Reading a nanobody interface on a nucleotidyltransferase domain, one change at a time

The target was a nucleotidyltransferase domain-containing protein from Pseudomonadota, and the sequence shown may be only one domain of it. Proteins of this family typically transfer nucleotides onto other molecules. The binder was a nanobody, a single antibody domain that reaches its target mainly through three loops, CDR1, CDR2 and CDR3. All structures and binding effects described here are model predictions, so experiments might show something different.

Target sequence: MNAYTPLLMELRNGLAAIYGDKLARLVLYGSRARGDYDARSDWDVAVFLRSFDGLLVELDRVTDVTTKILEDTGELISPQIFLVEEYASQEIPLMYAIRREGIEI

Starting nanobody: QVQLQESGGGLEQPGGSLRLSCATSGVIIRIFLSGWYRQAPGKQRELVATFLKDDRKLYADFVEGRFTISRDNAKNTVYLQMNGLRPEDTAVYYCHALVFFLSSYQLRNYWGQGTQVTVSS

Predicted structure:
Amino acid sequence: MNAYTPLLMELRNGLAAIYGDKLARLVLYGSRARGDYDARSDWDVAVFLRSFDGLLVELDRVTDVTTKILEDTGELISPQIFLVEEYASQEIPLMYAIRREGIEI
Amino acid sequence: QVQLQESGGGLEQPGGSLRLSCATSGVIIRIFLSGWYRQAPGKQRELVATFLKDDRKLYADFVEGRFTISRDNAKNTVYLQMNGLRPEDTAVYYCHALVFFLSSYQLRNYWGQGTQVTVSS
């Protein structure tokens, strides 16, 4: 999958509308990024924000967008939310995978 | 952490009914989605019905009013009442939940093992 998939464009546009410049990176990772997904695979995405108002607050905002995508396409997105400073972390094991195999959306 | 267990599948005739159950176990902080998907051989998994985080229900268009999603929060169980079954409803039906765990700060999709529904032609 690439950045031109309609659901990924809808995700990017929806999050950009909420966050503007606060949205620092949006990265597809996991089996959909690697191309080894099966028919039950969800879409693993990492949302990097410049600041948080609170993790559950940000999850609520992000899931408003992913719920709309579920309604429009039937596809499940599994979002994870990080501060942008965490992208370069060498202490978060997931970040090695995101940097190695992730696809910027 | 979270385990989903489906039951209630089986063989039915066209026009018949089945009731699927999905019991949820584990420690859950918050549920964002809870419902049912199905997958026929060689086809993609598709939404059937789900509760949304605001307790609204979302049904796929092909349901056409024949299926009803419900839940019993005291039993942590979600149900799918399937009426007016058709041969094209033949599929493995999967229970699904999108949940948040505080300990990992992760929102994750969980799937049951699946229960077969077969509607004779």

Residues are numbered sequentially along each chain, not by an antibody scheme. In the starting model, the nanobody lay across a target helix running from about Leu55 to Glu71, a neighboring strand from Leu76 to Gln80, and a loop containing Arg40 and Asp42. The helix offered both greasy and acidic side chains. From CDR1, Arg30 formed a salt bridge with target Asp60, while Phe32 and Leu33 packed against Thr63 and Leu70. From CDR2, Lys53 reached Asp60, Thr63 and Asp64, and Arg56 paired with Glu71. From CDR3, Phe100 sat among Leu55, Leu56 and Leu59, and Leu107 packed on Leu59 and Pro79 while its backbone hydrogen-bonded to Gln80. Framework Arg45 held the loop at Arg40.

The first mutant combined Lys53Asn in CDR2 with Leu98Gln and Gln106Leu in CDR3. The predicted effect was negative, and the starting design remained the baseline. Lys53 had made salt bridges with Asp60 and Asp64 and hydrogen bonds to Thr63 and the Asp60 backbone; Asn53 kept only a hydrogen bond to Asp60. Gln98 gained a hydrogen bond to the Ile77 backbone, and Leu106 still packed on Gln80. Losing a positive charge beside acidic residues probably hurt, though the changes were tested together.

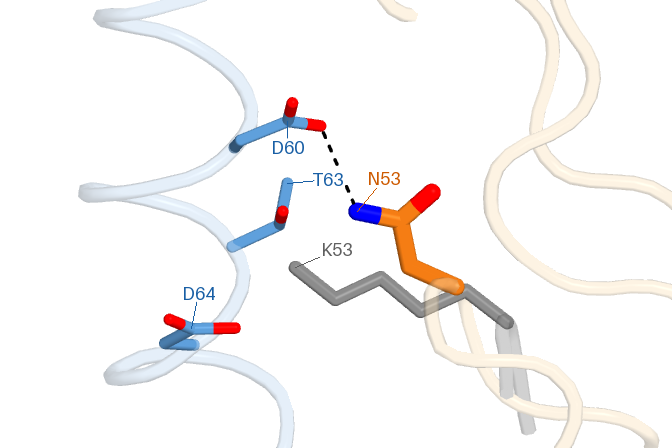
Lys53Asn near target Asp60, Thr63 and Asp64, with the old side chain in gray, the new one in orange and the target's residues in blue. These views use one predicted model apiece and draw its polar contacts as dashes; the text counts only contacts that most of the models share.

The next mutant carried Lys53Arg, Tyr105Leu and Asn109Trp. Its predicted effect was strongly negative, so the baseline did not move. The model gave no dependable placement for this variant, which leaves its new contacts unreadable. In the baseline, Tyr105 had packed on Leu55 and Asn109 had hydrogen-bonded to Asp42. Tryptophan's bulk at 109 may have been hard to fit, but nothing here separates the changes.

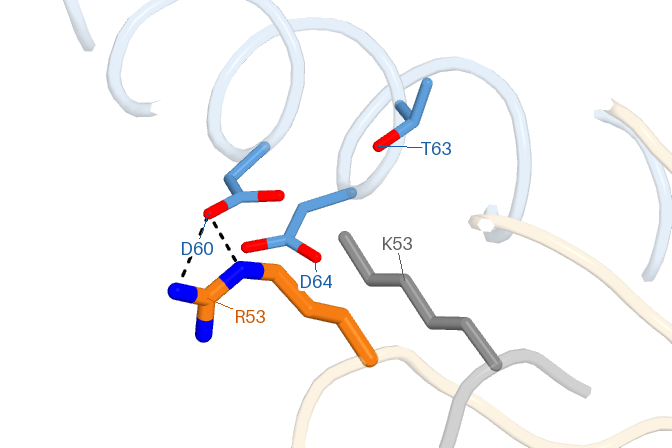
Lys53Arg beside target Asp60, Thr63 and Asp64.

Another mutant joined Leu98Gln and Gln106Leu with Tyr105Asp, all in CDR3, leaving Lys53 alone. The predicted effect was positive, and all of these changes entered the baseline. Leu98 had made no steady contact, whereas Gln98 hydrogen-bonded to the Ile77 backbone. Position 105 still packed on Leu55, and position 106 on Gln80. The new polar contact along the strand plausibly helped, but the share owed to each change is unknown.

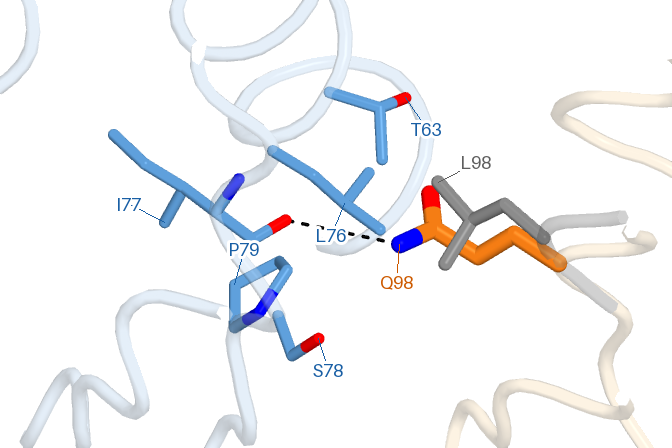
Leu98Gln near target Thr63, Leu76, Ile77, Ser78 and Pro79.

Phe100Val and Leu107Asn were then made together in CDR3. The predicted effect was negative, and neither was kept. Phe100 had packed across Leu55, Leu56 and Leu59; Val100 reached only Leu56. Asn107 kept its packing on Leu59 and its backbone hydrogen bond to Gln80 but lost Pro79. Smaller or more polar side chains likely filled this greasy patch less well.

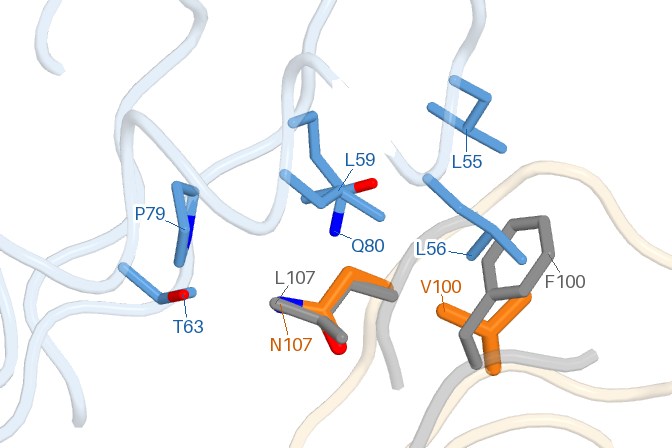
Phe100Val and Leu107Asn near target Leu55, Leu56, Leu59, Thr63, Pro79 and Gln80.

Lys53Asn was next tried by itself. The predicted effect was negative, and Lys53 stayed in the baseline. Asn53 again kept a hydrogen bond to Asp60 but lost the salt bridges to Asp60 and Asp64 and the bond to Thr63. Elsewhere, Asn109 began to pack on Leu76, which evidently did not compensate. With no other change present, the loss of charge is a reasonable explanation.

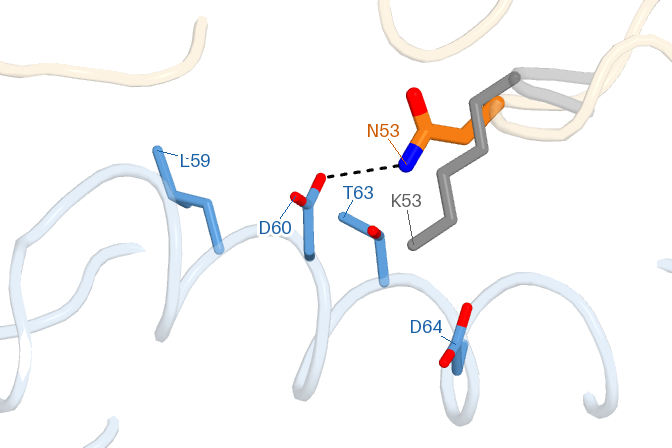
Lys53Asn near target Leu59, Asp60, Thr63 and Asp64.

The following mutant brought together Thr50Asp and Leu58Phe in CDR2 and Asp105Lys in CDR3. Its predicted effect was strongly negative, and the baseline was retained. Thr50 had made only slight contact with Leu70, Leu58 had packed on Leu70 and Glu71, and Asp105 had packed on Leu55. No trustworthy pose emerged for the mutant. A charged Asp50 near greasy Leu70 may have been unwelcome, but the blame cannot be assigned.

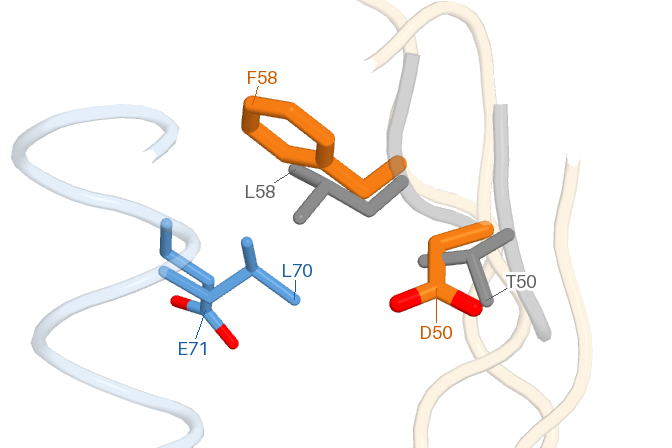
Thr50Asp and Leu58Phe laid onto the earlier design's pose, near target Leu70 and Glu71.

Leu52Thr, a single change in CDR2, came next. The predicted effect was positive, and Thr52 joined the baseline. Both side chains packed on Thr67, so the listed contacts do not explain the gain. One possibility is that a smaller, more polar residue suited a neighbor that is itself small and polar.

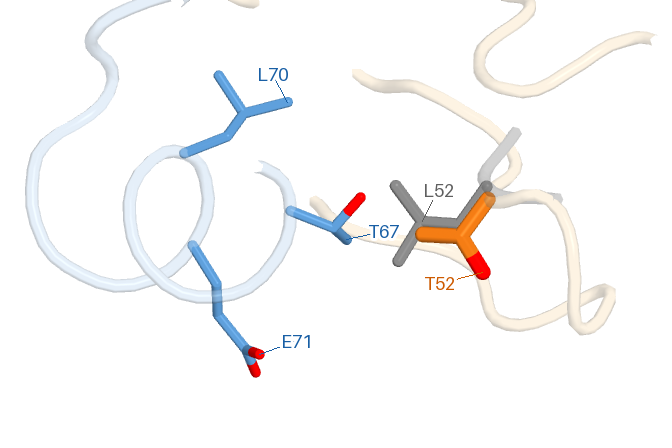
Leu52Thr near target Thr67, Leu70 and Glu71.

A further mutant paired Arg30Tyr in CDR1 with Thr52Leu and Leu106Asn. The predicted effect was negative, and the baseline stood. Tyr30 lost the salt bridge to Asp60, touching Asp60 and Leu56 only lightly. Leu52 packed on Thr67 as before. Asn106 gained a hydrogen bond to the Ile81 backbone, but Leu107's backbone bond to Gln80 and Asn109's bond to Asp42 disappeared. Losing the charge pair at position 30 may have contributed.

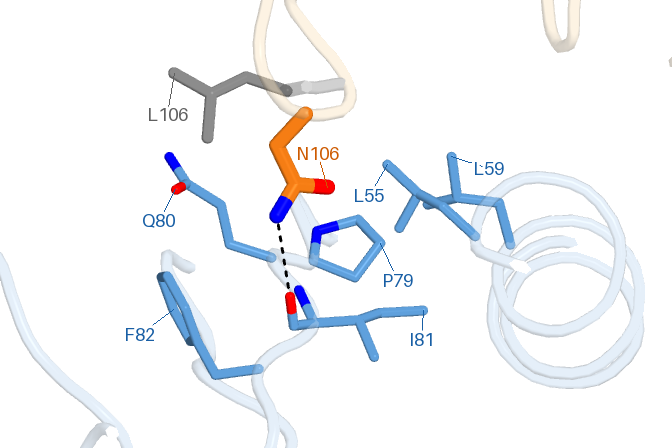
Leu106Asn near target Leu55, Leu59, Pro79, Gln80, Ile81 and Phe82.

Phe32Ser, Leu58His and Leu107Tyr were combined in the next mutant. The predicted effect was strongly negative, and none was carried forward. In the baseline, Phe32 packed on Leu59 and Thr63, Leu58 on Glu71, and Leu107 on Leu59 and Pro79, with its backbone bonded to Gln80. The mutant's own arrangement was too uncertain to interpret. Replacing Phe32 with small, polar serine probably removed useful packing, though its separate effect was not tested.

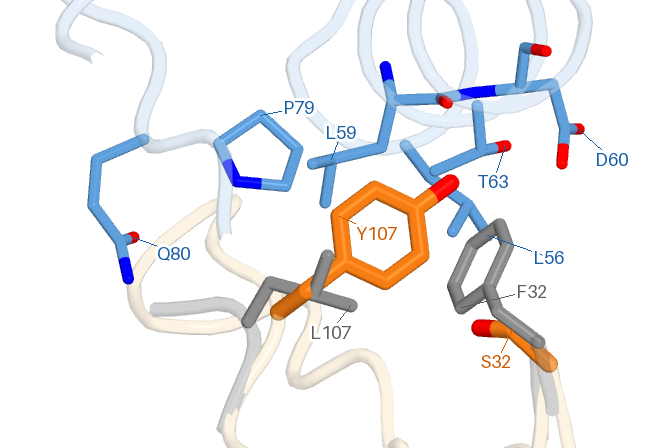
Phe32Ser and Leu107Tyr laid onto the earlier design's pose, near target Leu56, Leu59, Asp60, Thr63, Pro79 and Gln80.

Lys53Asn was tested alone again, now alongside Thr52. The predicted effect was negative, and Lys53 was kept. This time Asn53 held its hydrogen bond to Thr63 but lost the Asp60 backbone bond and the salt bridge with Asp64. Arg45's backbone bond with Ala39 and Arg56's salt bridge with Glu71 were also lost. The missing positive charge again offers a plausible reason.

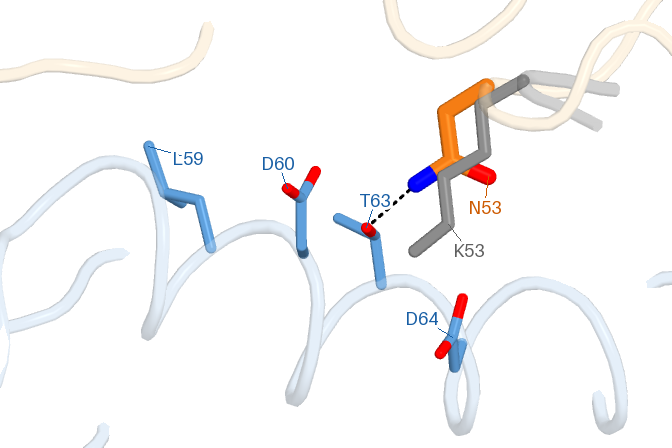
Lys53Asn in the Thr52 background, near target Leu59, Asp60, Thr63 and Asp64.

Thr52Leu, Asp54Glu and Asp105Gly made up the next mutant. The predicted effect was negative, leaving the baseline unchanged. Leu52 packed on Glu71 as well as Thr67, while position 54 had no steady contact before or after. Gly105 touched Leu55 and Gln80 only faintly, and Arg45's backbone bond with Ala39 was lost. Glycine, with no side chain to pack, may have weakened the edge near Leu55.

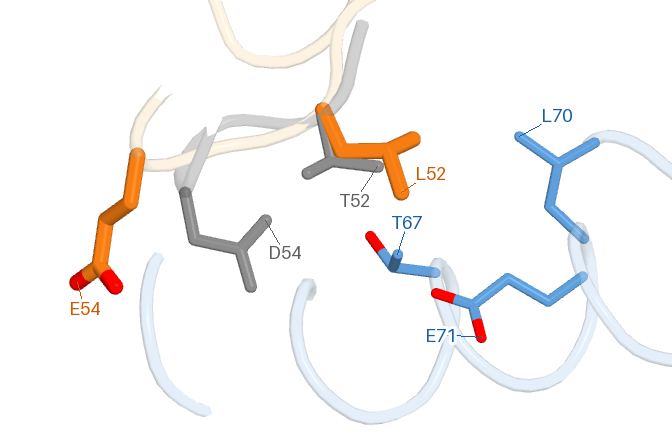
Thr52Leu and Asp54Glu near target Thr67, Leu70 and Glu71.

Two CDR1 changes, Ile28Gly and Ser34Met, were then made together. The predicted effect was positive, and both were carried forward. Neither position contacted the target steadily before or after, so the contacts leave the gain unexplained. An indirect influence on the loop is possible, but it was not shown.

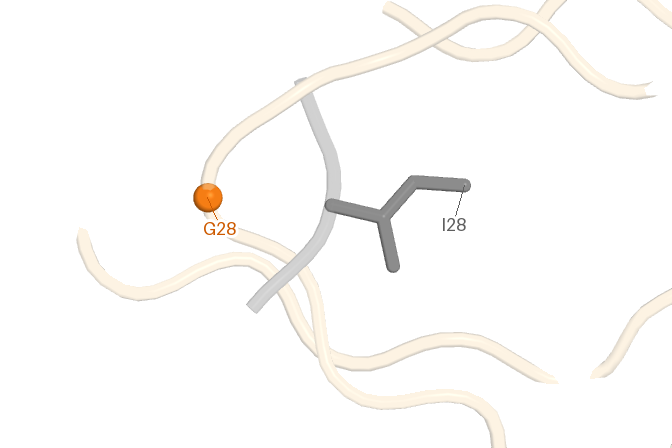
Ile28Gly in CDR1, where no target residue lies close enough to be drawn.

The next mutant contained Thr52Leu, Lys57Ile and Asp105Gly. The predicted effect was negative, and the baseline held. Leu52 still packed on Thr67, position 57 made no steady contact in either form, and Gly105 again only grazed Leu55 and Gln80. Leu58 gained packing on Leu70, evidently without rescuing the design. Reduced packing at glycine is again a possible factor.

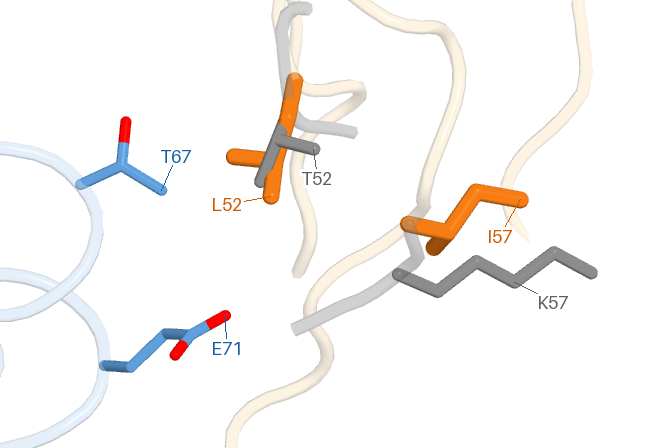
Thr52Leu and Lys57Ile near target Thr67 and Glu71.

Lys53Asn returned as a single change on the baseline containing Gly28 and Met34. The predicted effect was strongly negative, and Lys53 remained. Asn53 kept its hydrogen bond to Thr63 but lost its contacts with Asp60 and the salt bridge with Asp64. Also gone were Arg45's backbone bond with Ala39, Arg56's salt bridge with Glu71 and Leu107's packing on Leu59. Once more, losing charge opposite an acidic patch fits the result.

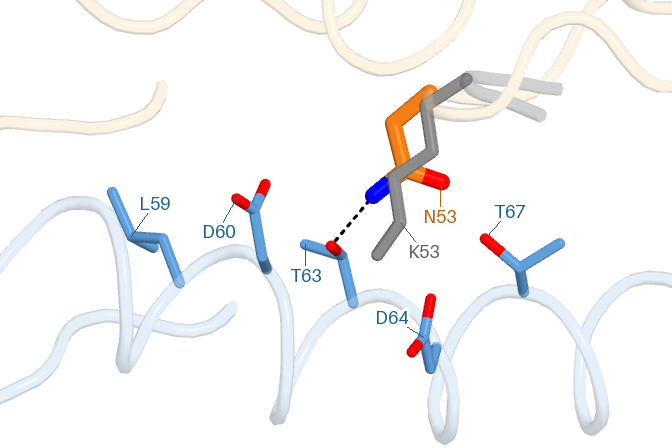
Lys53Asn in the Gly28 and Met34 background, near target Leu59, Asp60, Thr63, Asp64 and Thr67.

Phe100Tyr was tested alone in CDR3. The predicted effect was neutral, and the baseline kept Phe100. Both rings packed on Leu55, Leu56 and Leu59, suggesting that an aromatic side chain suited this patch with or without tyrosine's hydroxyl.

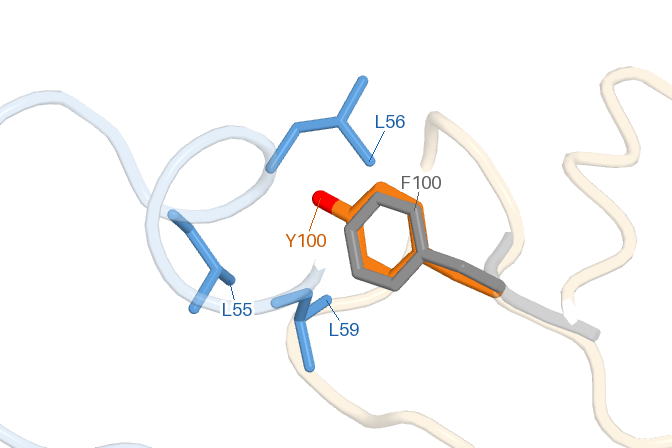
Phe100Tyr among target Leu55, Leu56 and Leu59.

Leu33Ile, Lys53Asn and His96Phe were combined next. The predicted effect was strongly negative, and the baseline was unchanged. Ile33 still packed on Leu70 and Phe96 on Leu76. Asn53 hydrogen-bonded to Asp60 and Thr63 without the salt bridge to Asp64. Tyr37 and Leu107 gained contacts along Gly74, Leu76 and Ser78, while Gln39, Gln44 and Arg45 lost contacts with Ala39 and Arg40. The lost lysine charge probably mattered, as it did when changed alone.

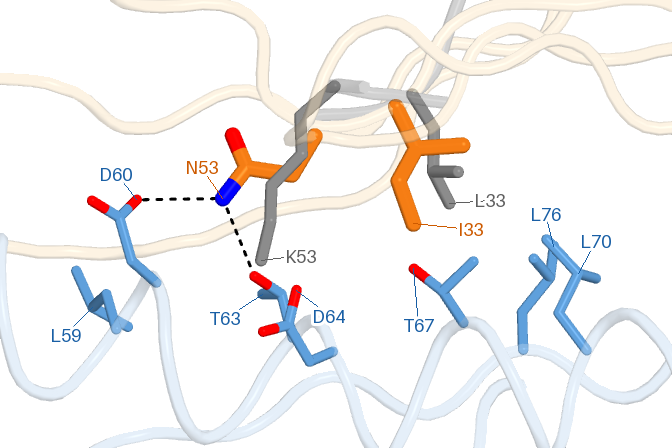
Leu33Ile and Lys53Asn near target Leu59, Asp60, Thr63, Asp64, Thr67, Leu70 and Leu76.

Gln98Ala was a single change in CDR3. The predicted effect was negative, and Gln98 was retained. Its hydrogen bond to the Ile77 backbone vanished, and Ala98 made no steady contact instead. Alanine's side chain cannot hydrogen-bond, which likely accounts for the drop.

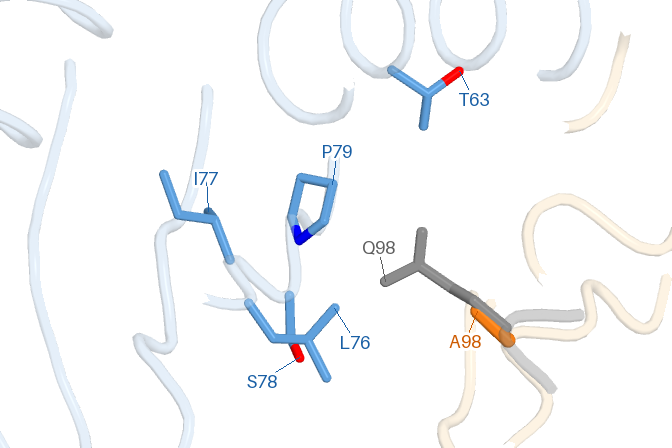
Gln98Ala near target Thr63, Leu76, Ile77, Ser78 and Pro79.

Another mutant carried Lys53Arg, Leu58Asp and Leu106Phe. The predicted effect was strongly negative, and the baseline remained in place. Lys53 had engaged Asp60, Thr63 and Asp64, Leu58 had packed on Glu71, and Leu106 had made slight contact with Gln80. The model could not place the mutant reliably. Asp58 would have put a negative charge near negative Glu71, a plausible problem, but one not separated from the other changes.

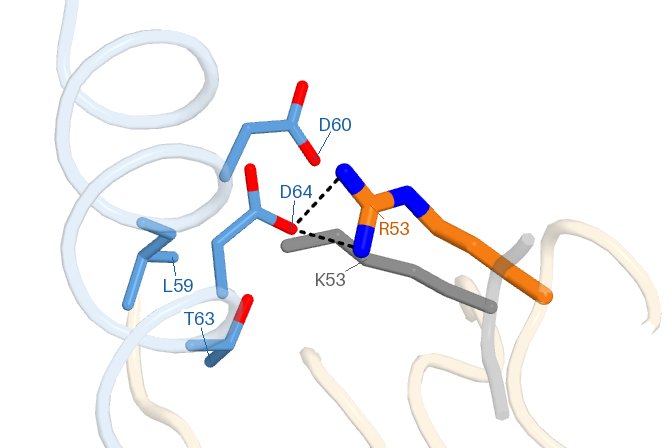
Lys53Arg near target Leu59, Asp60, Thr63 and Asp64.

The best design overall was therefore the one carrying Ile28Gly, Ser34Met, Leu52Thr, Leu98Gln, Tyr105Asp and Gln106Leu. Compared with the start, its combined predicted effect was strongly positive, and its modelled interface was confident.

Final nanobody: QVQLQESGGGLEQPGGSLRLSCATSGVGIRIFLMGWYRQAPGKQRELVATFTKDDRKLYADFVEGRFTISRDNAKNTVYLQMNGLRPEDTAVYYCHAQVFFLSSDLLRNYWGQGTQVTVSS

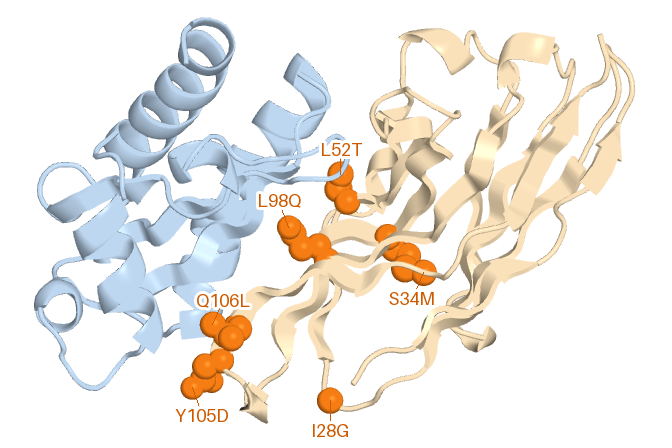
The whole final complex, with the target in pale blue, the binder in pale orange and the side chains that differ from the start as orange spheres.

For this target, the predictions favored a positive side chain facing the acidic helix. Lys53 was the clearest case: asparagine was unfavorable every time it was tried, including alone. Arginine appeared only in combinations that fared badly, so it remains unresolved. Arg30 opposite Asp60 and Arg56 opposite Glu71 fit the same logic, though Arg30 was changed only in company and Arg56 never was. Asp54 lies near target Asp64 with the same charge, an untested weakness that a neutral residue might relieve.

The leucine patch at 55, 56 and 59 favored an aromatic residue at position 100, where phenylalanine and tyrosine performed alike. Leu107 and Phe32 supported the same region and are sensibly kept greasy, although their replacements were never tested alone. At position 98, a side chain able to hydrogen-bond to the Ile77 backbone was favored over alanine. Threonine was favored over leucine at position 52, beside Thr67.

Other lessons are looser. Leu58 is best left alone, since phenylalanine, histidine and aspartate all appeared in failing combinations. Asp105 and Leu106 belonged to a favorable set, but their individual value is unknown, as is that of Gly28 and Met34, which lay away from the target. What the predictions most advise against is giving up Lys53's charge or Gln98's hydrogen bond, with added caution about shrinking the aromatic at position 100.